Side-chain replacements in a nanobody against archaeal 6-pyruvoyl tetrahydropterin synthase

The nanobody covers a surface of archaeal 6-pyruvoyl tetrahydropterin synthase where helices and neighboring loops present hydrophobic side chains among charged and polar ones. All structures and outcomes here are computed predictions, not experimental measurements.

Target sequence: MRICVGVENLDFDAAHYTKGISDKCMNIHGHTFKVSVEVCGDIHQDTGMVIDFGILKNVLKKIINEYDHTIIVPKKDMDKIIIKGPFKSKIKVIDYPEATTEYIALDIAKRVKEELGLYVKVKLYEGSRNYVVVELD

Starting nanobody sequence: QVQLVESGGGLVQAGGSLRLSCAASGSISSLGIAGWYRQAPGKQRELVAAILRSGLIIYADSVKGRFTLSRDNAKNTVYLQMNSLKPEDTAVYYCNVLLRNYYWGQGTQVTVSS

Predicted structure:
Amino acid sequence: MRICVGVENLDFDAAHYTKGISDKCMNIHGHTFKVSVEVCGDIHQDTGMVIDFGILKNVLKKIINEYDHTIIVPKKDMDKIIIKGPFKSKIKVIDYPEATTEYIALDIAKRVKEELGLYVKVKLYEGSRNYVVVELD
Amino acid sequence: QVQLVESGGGLVQAGGSLRLSCAASGSISSLGIAGWYRQAPGKQRELVAAILRSGLIIYADSVKGRFTLSRDNAKNTVYLQMNSLKPEDTAVYYCNVLLRNYYWGQGTQVTVSS
């Protein structure tokens, strides 16, 4: 039996670029990303829980903070980027071909799966209306 | 199966320190998600600290900066170093391991006098 528990509406602000179909996506641009995460498993008889919400919330906060206020870049580009200015330029590298919303969501899902060892479903909004869903079993 | 044996509890004055240990034995190859919960009289059991599968550690806000969780995978042992203890830390402390199932120790009493 699979019971899912989750945390909704965690936010992070990040910039990225992607090849896409249009050259416009290659410009570094930012979004507020909204992420909701579910994990699923059996209810444990001694606790009545799939997992402690305290653990779930804190794990998600720590993972999401890795992306917050960063430029998300694919691993292939990590050594090609030079940014100068009167500002900081923290980079989050993901090991995927592009920093699309799909691969960002997949990266988050794999990280949660690694920490908790449960079935994971991630819903990631880019802006207010567009979203990706990733499920890892 | 898996048995958890806690040690290190006792009576201490406010501002003092205690170190709790939890040794896991039985059919166990890893500690999974391991940590400590506590329960004060008349209150619900609450998470104190947990160490995750990757070694990532989380703490309850009430103990952050004062308590330090660690594990020794070779000994299948989890430690909770409790510093700057306060009377409100008084509780029974339970070791917990989540593998395929939850496993709990019997609990060890920590009493902090003012």
């Amino acid at each position: 039996m699979r019971i899912c528990v989750g945390v909704e509406n965690l936010d992070f602000d990040a910039a990225h670029y992607t090849k896409g179909i249009s050259d416009k996506c290659m410009n570094i641009h930012g979004h507020t990303f909204k992420v909701s995460v579910e994990v699923c498993g059996d209810i444990h008889q001694d606790t009545g829980m799939v997992i402690d919400f305290g653990i779930l919330k804190n794990v998600l906060k720590k993972i999401i903070n890795e992306y917050d206020h960063t430029i998300i870049v694919p691993k292939k580009d990590m050594d090609k980027i030079i940014i100068k200015g009167p500002f900081k330029s923290k980079i989050k590298v993901i090991d995927y071909p592009e920093a699309t919303t799909e691969y960002i969501a997949l990266d988050i899902a794999k990280r949660v799966k690694e920490e908790l060892g449960l079935y994971v479903k991630v819903k990631l909004y880019e802006g207010s209306r567009n979203y990706v869903v990733v499920e890892l079993d | 199966q898996v048995q958890l044996v806690e040690s290190g509890g006792g009576l201490v004055q406010a501002g003092g320190s205690l170190r709790l240990s939890c040794a896991a034995s039985g059919s166990i190859s890893s500690l999974g998600i391991a940590g400590w919960y506590r329960q004060a009289p008349g209150k619900q059991r609450e998470l104190v600290a947990a160490i995750l599968r990757s070694g990532l550690i989380i703490y309850a806000d009430s103990v952050k900066g004062r308590f330090t969780l660690s594990r020794d995978n070779a000994k299948n042992t989890v430690y909770l170093q409790m510093n700057s203890l306060k009377p409100e830390d008084t509780a029974v402390y339970y070791c917990n391991v989540l593998l395929r199932n939850y496993y709990w120790g019997q609990g060890t009493q920590v009493t902090v006098s003012s």

Numbering is sequential along each chain and follows no antibody scheme. At the start, the binder's CDR2 loop lies against target helix residues Ile55, Asn58, Val59, Lys62 and Glu115, and CDR1 touches target Leu116. CDR3 and the framework meet the target loop bearing His44, Thr47 and Asp52. Each variant is made from the best design so far, called the parent, and compared with it.

With phenylalanine in place of Tyr59, the binder is predicted to bind about as well as the parent. This CDR2 tyrosine has no steady contact with the target, and phenylalanine only grazes target Asn58, so the hydroxyl seems to matter little. The replacement is not kept.

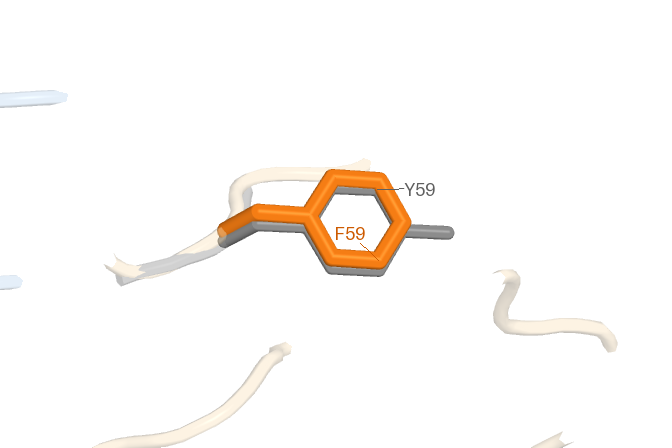
Phenylalanine in place of Tyr59, with no target residue near enough to draw; close-ups show the old side chain in gray, the new in orange and target residues in blue. These views use one predicted model apiece and draw its polar contacts as dashes; a bond that most other predictions lack is treated as absent in the text.

Arginine in place of Ile58 likely gives a poorer binder than the parent, according to the model. The CDR2 isoleucine rests against target Ile55, Asn58 and Lys62, whereas the variant has no reliable placement on the target. Arginine may disrupt the nonpolar packing and bring a positive charge too near that lysine.

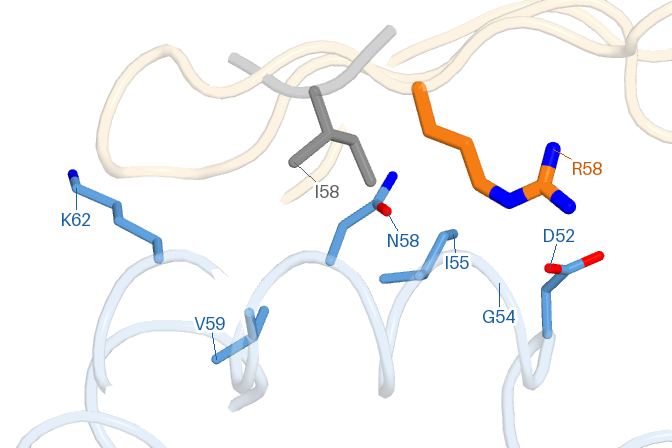
Arginine in place of Ile58, with target Ile55, Asn58 and Lys62.

A variant with tryptophan in place of Ser54, valine in place of Ile58 and leucine in place of Tyr102 is predicted to bind worse than the parent. The original residues supply a hydrogen bond to target Glu115, packing around target Ile55 and contact with target His44 and Thr47, respectively. No dependable complex emerges, and the loss cannot be assigned to one replacement.

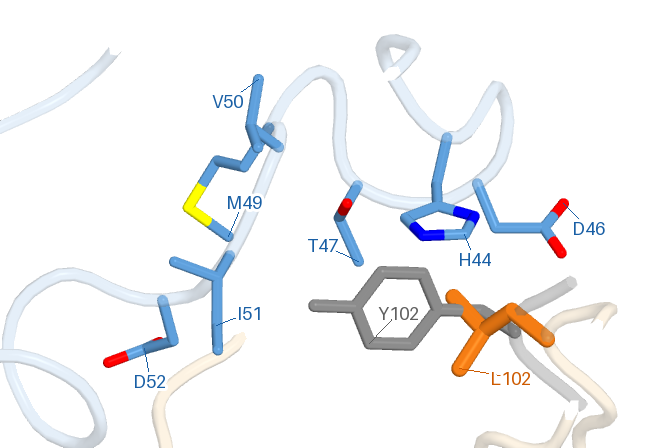
Leucine in place of Tyr102, with target His44, Thr47 and Met49.

With valine in place of Ser54, isoleucine in place of Leu56 and serine in place of Ile57, computed affinity probably sinks below the parent's. In the parent's CDR2, Ser54 hydrogen-bonds to target Glu115, Leu56 lies against target Lys62 and Glu115, and Ile57 skims that lysine. Valine lacks the bonding hydroxyl, which may contribute, but the variant's position is too uncertain to tell.

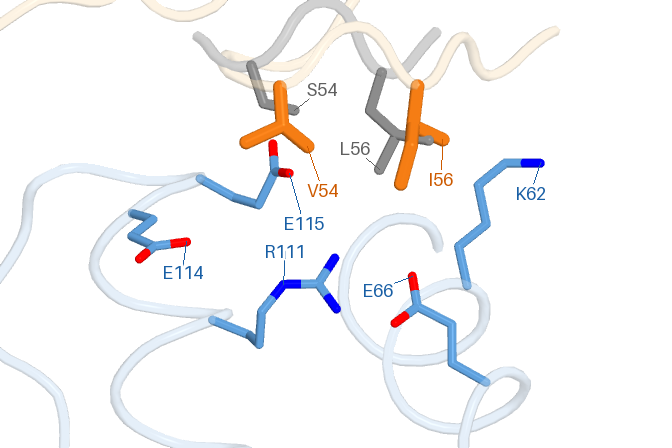
Isoleucine in place of Leu56 and valine in place of Ser54, with target Lys62 and Glu115.

Carrying aspartate in place of Ser54, the binder is expected to attach less firmly. A hydroxyl that hydrogen-bonds to target Glu115 gives way to a carboxylate, and the model finds no convincing bound arrangement. Repulsion between the two acidic side chains is a plausible cause.

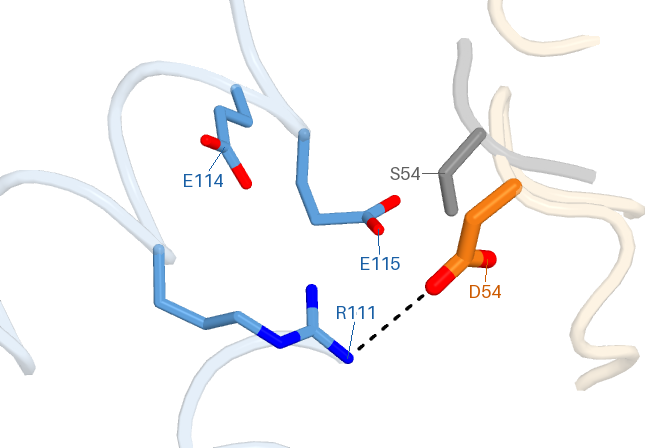
Aspartate in place of Ser54, with target Arg111, Glu114 and Glu115.

Taken together, valine in place of Ile33, threonine in place of Ile57 and arginine in place of Asn101 appear to favor modelled binding strongly. Val33 in CDR1 keeps the contact with target Leu116, and Thr57 stays at the fringe of target Lys62. In CDR3, Asn101 only brushes target His44, whereas Arg101 lies against target Asp42, whose negative charge should suit it.

Elsewhere, binder Arg100 gains a backbone hydrogen bond with target Asp42, binder Arg53 bonds to the backbone of target Leu116, and binder Tyr102 trades target Thr47 for Met49. Binder Leu56 and Leu98 lose their packing against target Glu115 and His44, respectively. No replacement is isolated as the cause, and all three pass into the new parent.

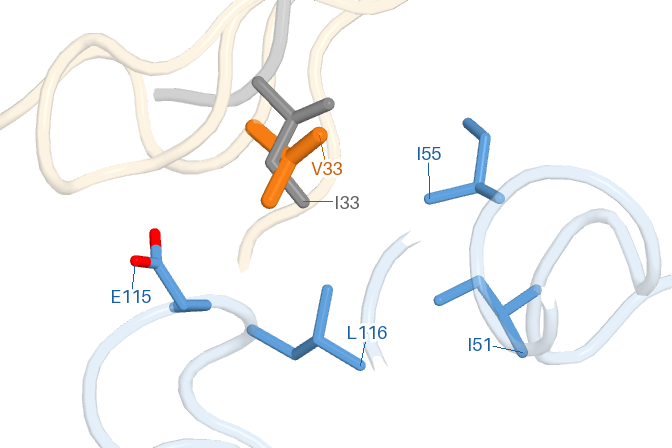
Valine in place of Ile33, with target Ile51, Ile55 and Leu116.

Versus this parent, a variant with isoleucine in place of Leu98, histidine in place of Arg100 and glycine in place of Arg101 is predicted to bind far worse. The parent's Leu98 contacts target Ile51, and both arginines engage target Asp42, Arg100 through a salt bridge. The variant cannot be placed reliably, perhaps because CDR3 loses positive charge and gains flexibility.

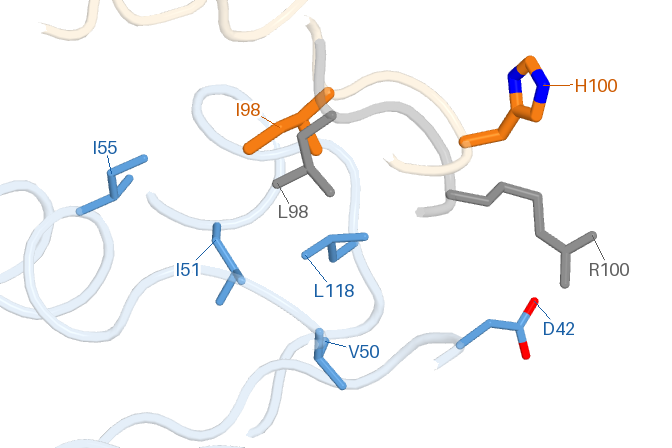
Histidine in place of Arg100 and isoleucine in place of Leu98, with target Asp42, Ile51 and Leu118.

Arginine in place of Ser54, histidine in place of Ile58 and valine in place of Tyr102 likely make a far poorer binder in the model. The parent's Tyr102 covers target Met49, Val50 and Ile51 and hydrogen-bonds to the backbone of target Asp52, a reach that valine lacks. The residues facing target Glu115 and Ile55 also change, and no trustworthy structure is available to separate the effects.

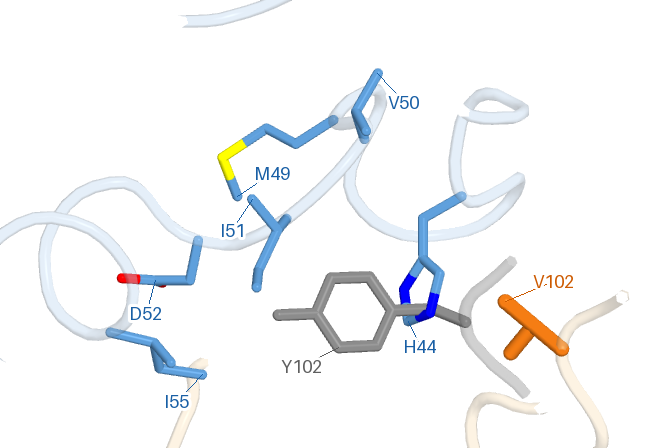
Valine in place of Tyr102, with target Met49, Val50, Ile51 and Asp52.

According to the prediction, the variant with alanine in place of Leu52 binds worse than the parent. This CDR2 leucine spans target Val59 and Glu115, while alanine reaches only the glutamate. Binder Leu56 and Thr57 pick up contacts, but binder Arg53, Arg101 and Tyr102 lose some. The shorter side chain probably leaves a hydrophobic space underfilled.

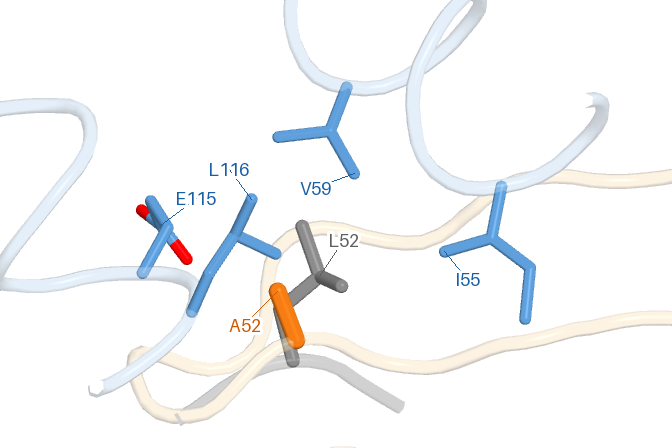
Alanine in place of Leu52, with target Val59 and Glu115.

With arginine in place of Leu56, predicted affinity probably rises far above the parent's. The leucine makes only glancing contact with target Glu115. Arginine forms a salt bridge with that glutamate, hydrogen-bonds to target Asn58 and lies along target Lys62. Its length and charged tip seem to suit this polar patch well enough to outweigh the lysine's nearby positive charge. This variant becomes the parent.

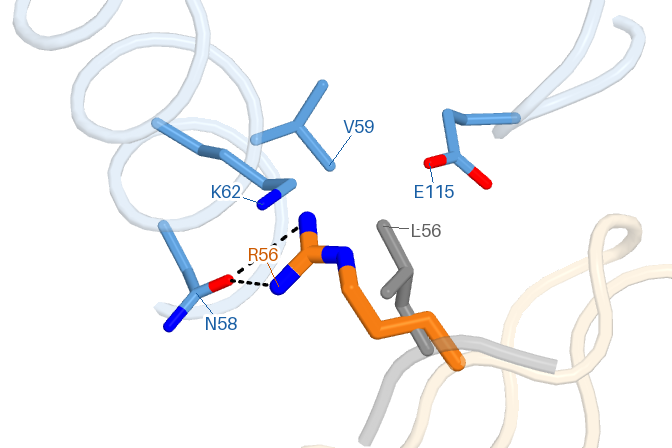
Arginine in place of Leu56, with target Asn58, Lys62 and Glu115.

Carrying tyrosine in place of Leu98, the binder is expected to attach much less firmly. Leucine sits against target Ile51, but tyrosine meets target Val50 and Leu118 instead, and binder Leu52 loses contact with target Val59. The larger ring may shift the binder enough to disturb CDR2 as well as CDR3.

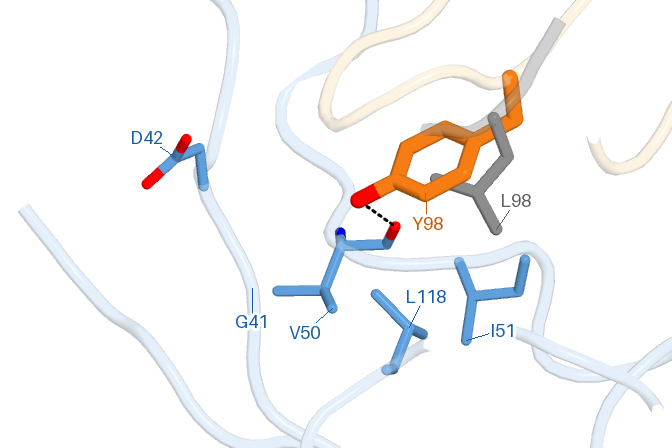
Tyrosine in place of Leu98, with target Val50, Ile51 and Leu118.

Taken on its own, alanine in place of Ile58 appears to disfavor computed binding strongly. Isoleucine fits against target Ile55 and Asn58, whereas alanine scarcely reaches the asparagine. With no other contact changing, lost packing against this helix is the likely explanation.

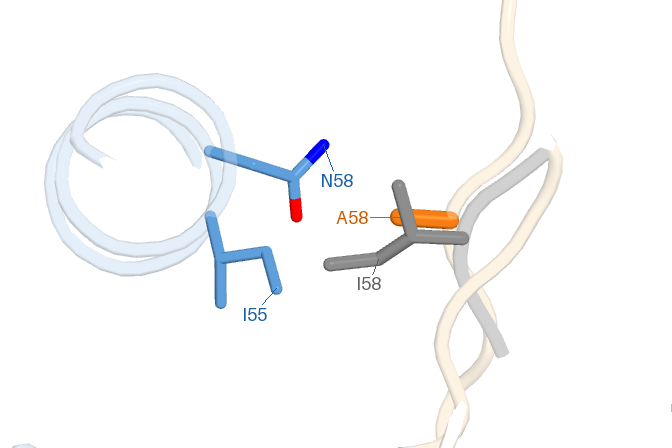
Alanine in place of Ile58, with target Ile55 and Asn58.

Versus the parent, a variant with tyrosine in place of Ile58, methionine in place of Leu98 and glutamate in place of Arg101 is predicted to bind far worse. It alters the residues that meet target Ile55 and Ile51 and removes an arginine that touches target Asp42 and hydrogen-bonds to target His44. Its bound geometry is unresolved, so poor fit and repulsion from the aspartate remain only possibilities.

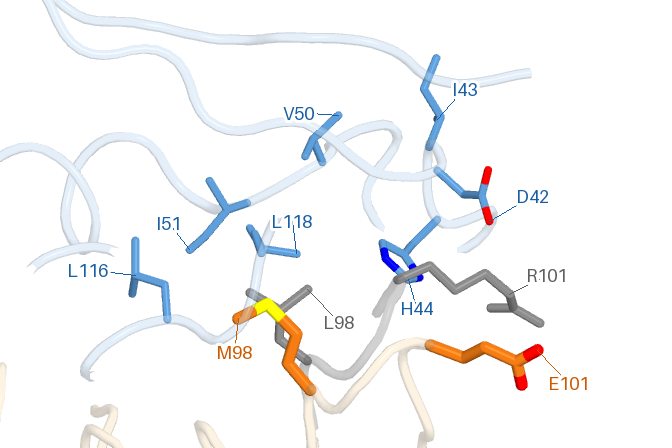
Methionine in place of Leu98 and glutamate in place of Arg101, with target Asp42, His44 and Ile51.

Glycine in place of Arg53, serine in place of Ile58 and glutamate in place of Arg100 likely yield a far poorer binder, as modelled. The parent's Arg53 lies across target Glu115, Leu116 and Gly117, and glycine has no side chain to offer there. Serine reduces the bulk facing target Ile55, and glutamate reverses the charge paired with target Asp42. Any of these could explain why no credible complex emerges.

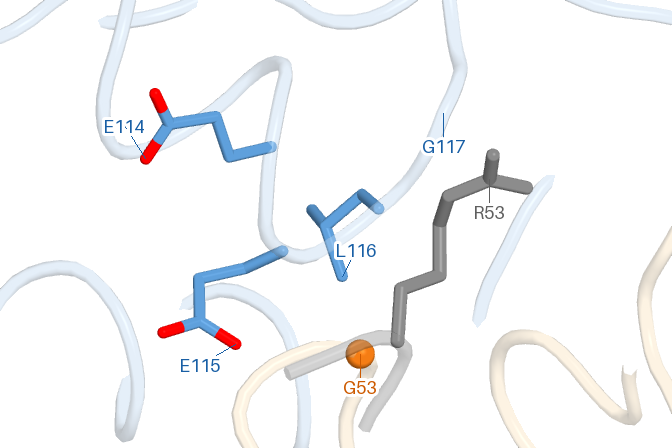
Glycine in place of Arg53, with target Glu115, Leu116 and Gly117.

According to the prediction, the variant with phenylalanine in place of Tyr102 binds far worse than the parent. The ring still covers target Met49, Val50 and Ile51, and binder Leu98 even gains contact with target Leu118. The hydrogen bond to the backbone of target Asp52 disappears, however, which points to the tyrosine hydroxyl as an important anchor.

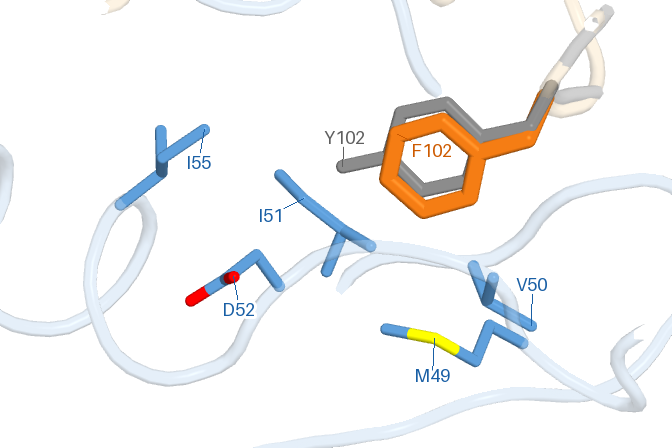
Phenylalanine in place of Tyr102, with target Met49, Val50, Ile51 and Asp52.

With isoleucine in place of Val33, threonine in place of Ser54 and aspartate in place of Arg101, computed affinity probably sinks far below the parent's. Isoleucine still meets target Leu116, and threonine preserves the hydrogen bond to target Glu115. Aspartate gives up the bond to target His44 and sets a negative charge beside target Asp42.

Binder Arg100 also loses its backbone bond to that residue, binder Leu52 leaves target Val59, and binder Tyr102 exchanges target Met49 for His44. Charge repulsion is a reasonable suspect, although this variant does not isolate it.

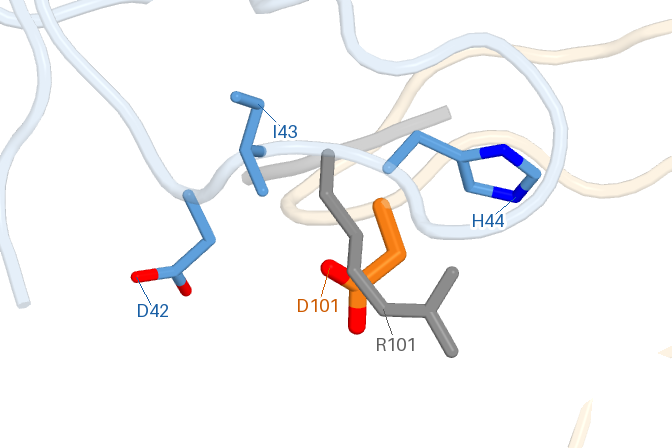
Aspartate in place of Arg101, with target Asp42, Ile43 and His44.

Carrying tyrosine in place of Leu52, the binder is expected to attach less firmly. Tyrosine retains the contacts with target Val59 and Glu115, adds target Ile55 and Leu116, and hydrogen-bonds to the backbone of that isoleucine, which binder Ala50 no longer touches. The contacts alone do not explain the decline, though the ring may crowd a space that leucine fits.

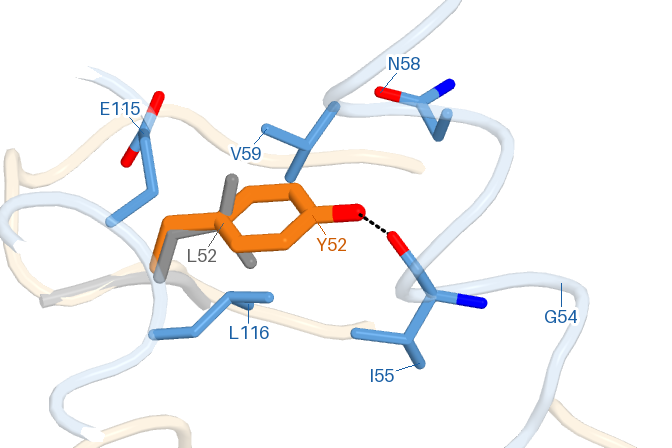
Tyrosine in place of Leu52, with target Ile55, Val59, Glu115 and Leu116.

Taken together, tyrosine in place of Leu52, lysine in place of Arg100 and serine in place of Arg101 appear to disfavor predicted binding. The tyrosine makes the same contacts as it does alone. Lysine keeps the backbone bond with target Asp42 but not the salt bridge, and serine touches that aspartate but not target His44. Since the tyrosine is unfavorable by itself, the cost of the CDR3 replacements is unclear.

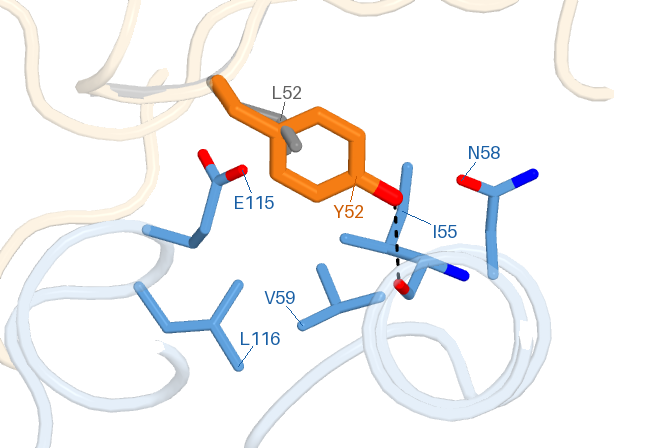
Tyrosine in place of Leu52, with target Ile55, Asn58, Val59 and Glu115.

The best design overall carries valine in place of Ile33, arginine in place of Leu56, threonine in place of Ile57 and arginine in place of Asn101. It is predicted to bind far better than the starting nanobody, and its interface is modelled with confidence.

Final sequence: QVQLVESGGGLVQAGGSLRLSCAASGSISSLGVAGWYRQAPGKQRELVAAILRSGRTIYADSVKGRFTLSRDNAKNTVYLQMNSLKPEDTAVYYCNVLLRRYYWGQGTQVTVSS

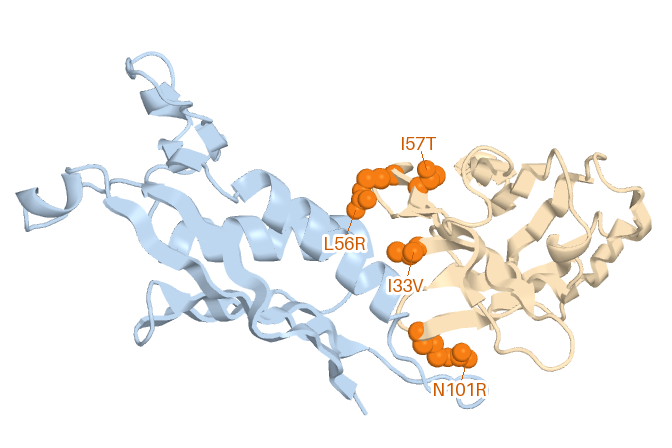
The whole final complex, with the target in pale blue, the binder in pale orange and side chains that differ from the start as orange spheres.

Against this target, the predictions favor closely fitted aliphatic side chains at binder positions 52, 58 and 98: leucine against target Val59, isoleucine against target Ile55 and leucine against target Ile51. They also favor tyrosine at binder position 102, whose ring covers the target loop while its hydroxyl bonds to the backbone of target Asp52.

Around these, the predictions favor positive charges and hydrogen-bond donors facing the target's acidic residues. Binder Arg56 is the clearest case, joining binder Ser54 and Arg53 at target Glu115. Binder Arg100 and Arg101 appear to suit target Asp42 and His44, although they and Arg53 are tested only in combined replacements. The changes to avoid are acidic residues facing target Glu115 or Asp42, alanine at binder position 52 or 58, arginine at 58, tyrosine at 52 or 98, and loss of the hydroxyl at 102.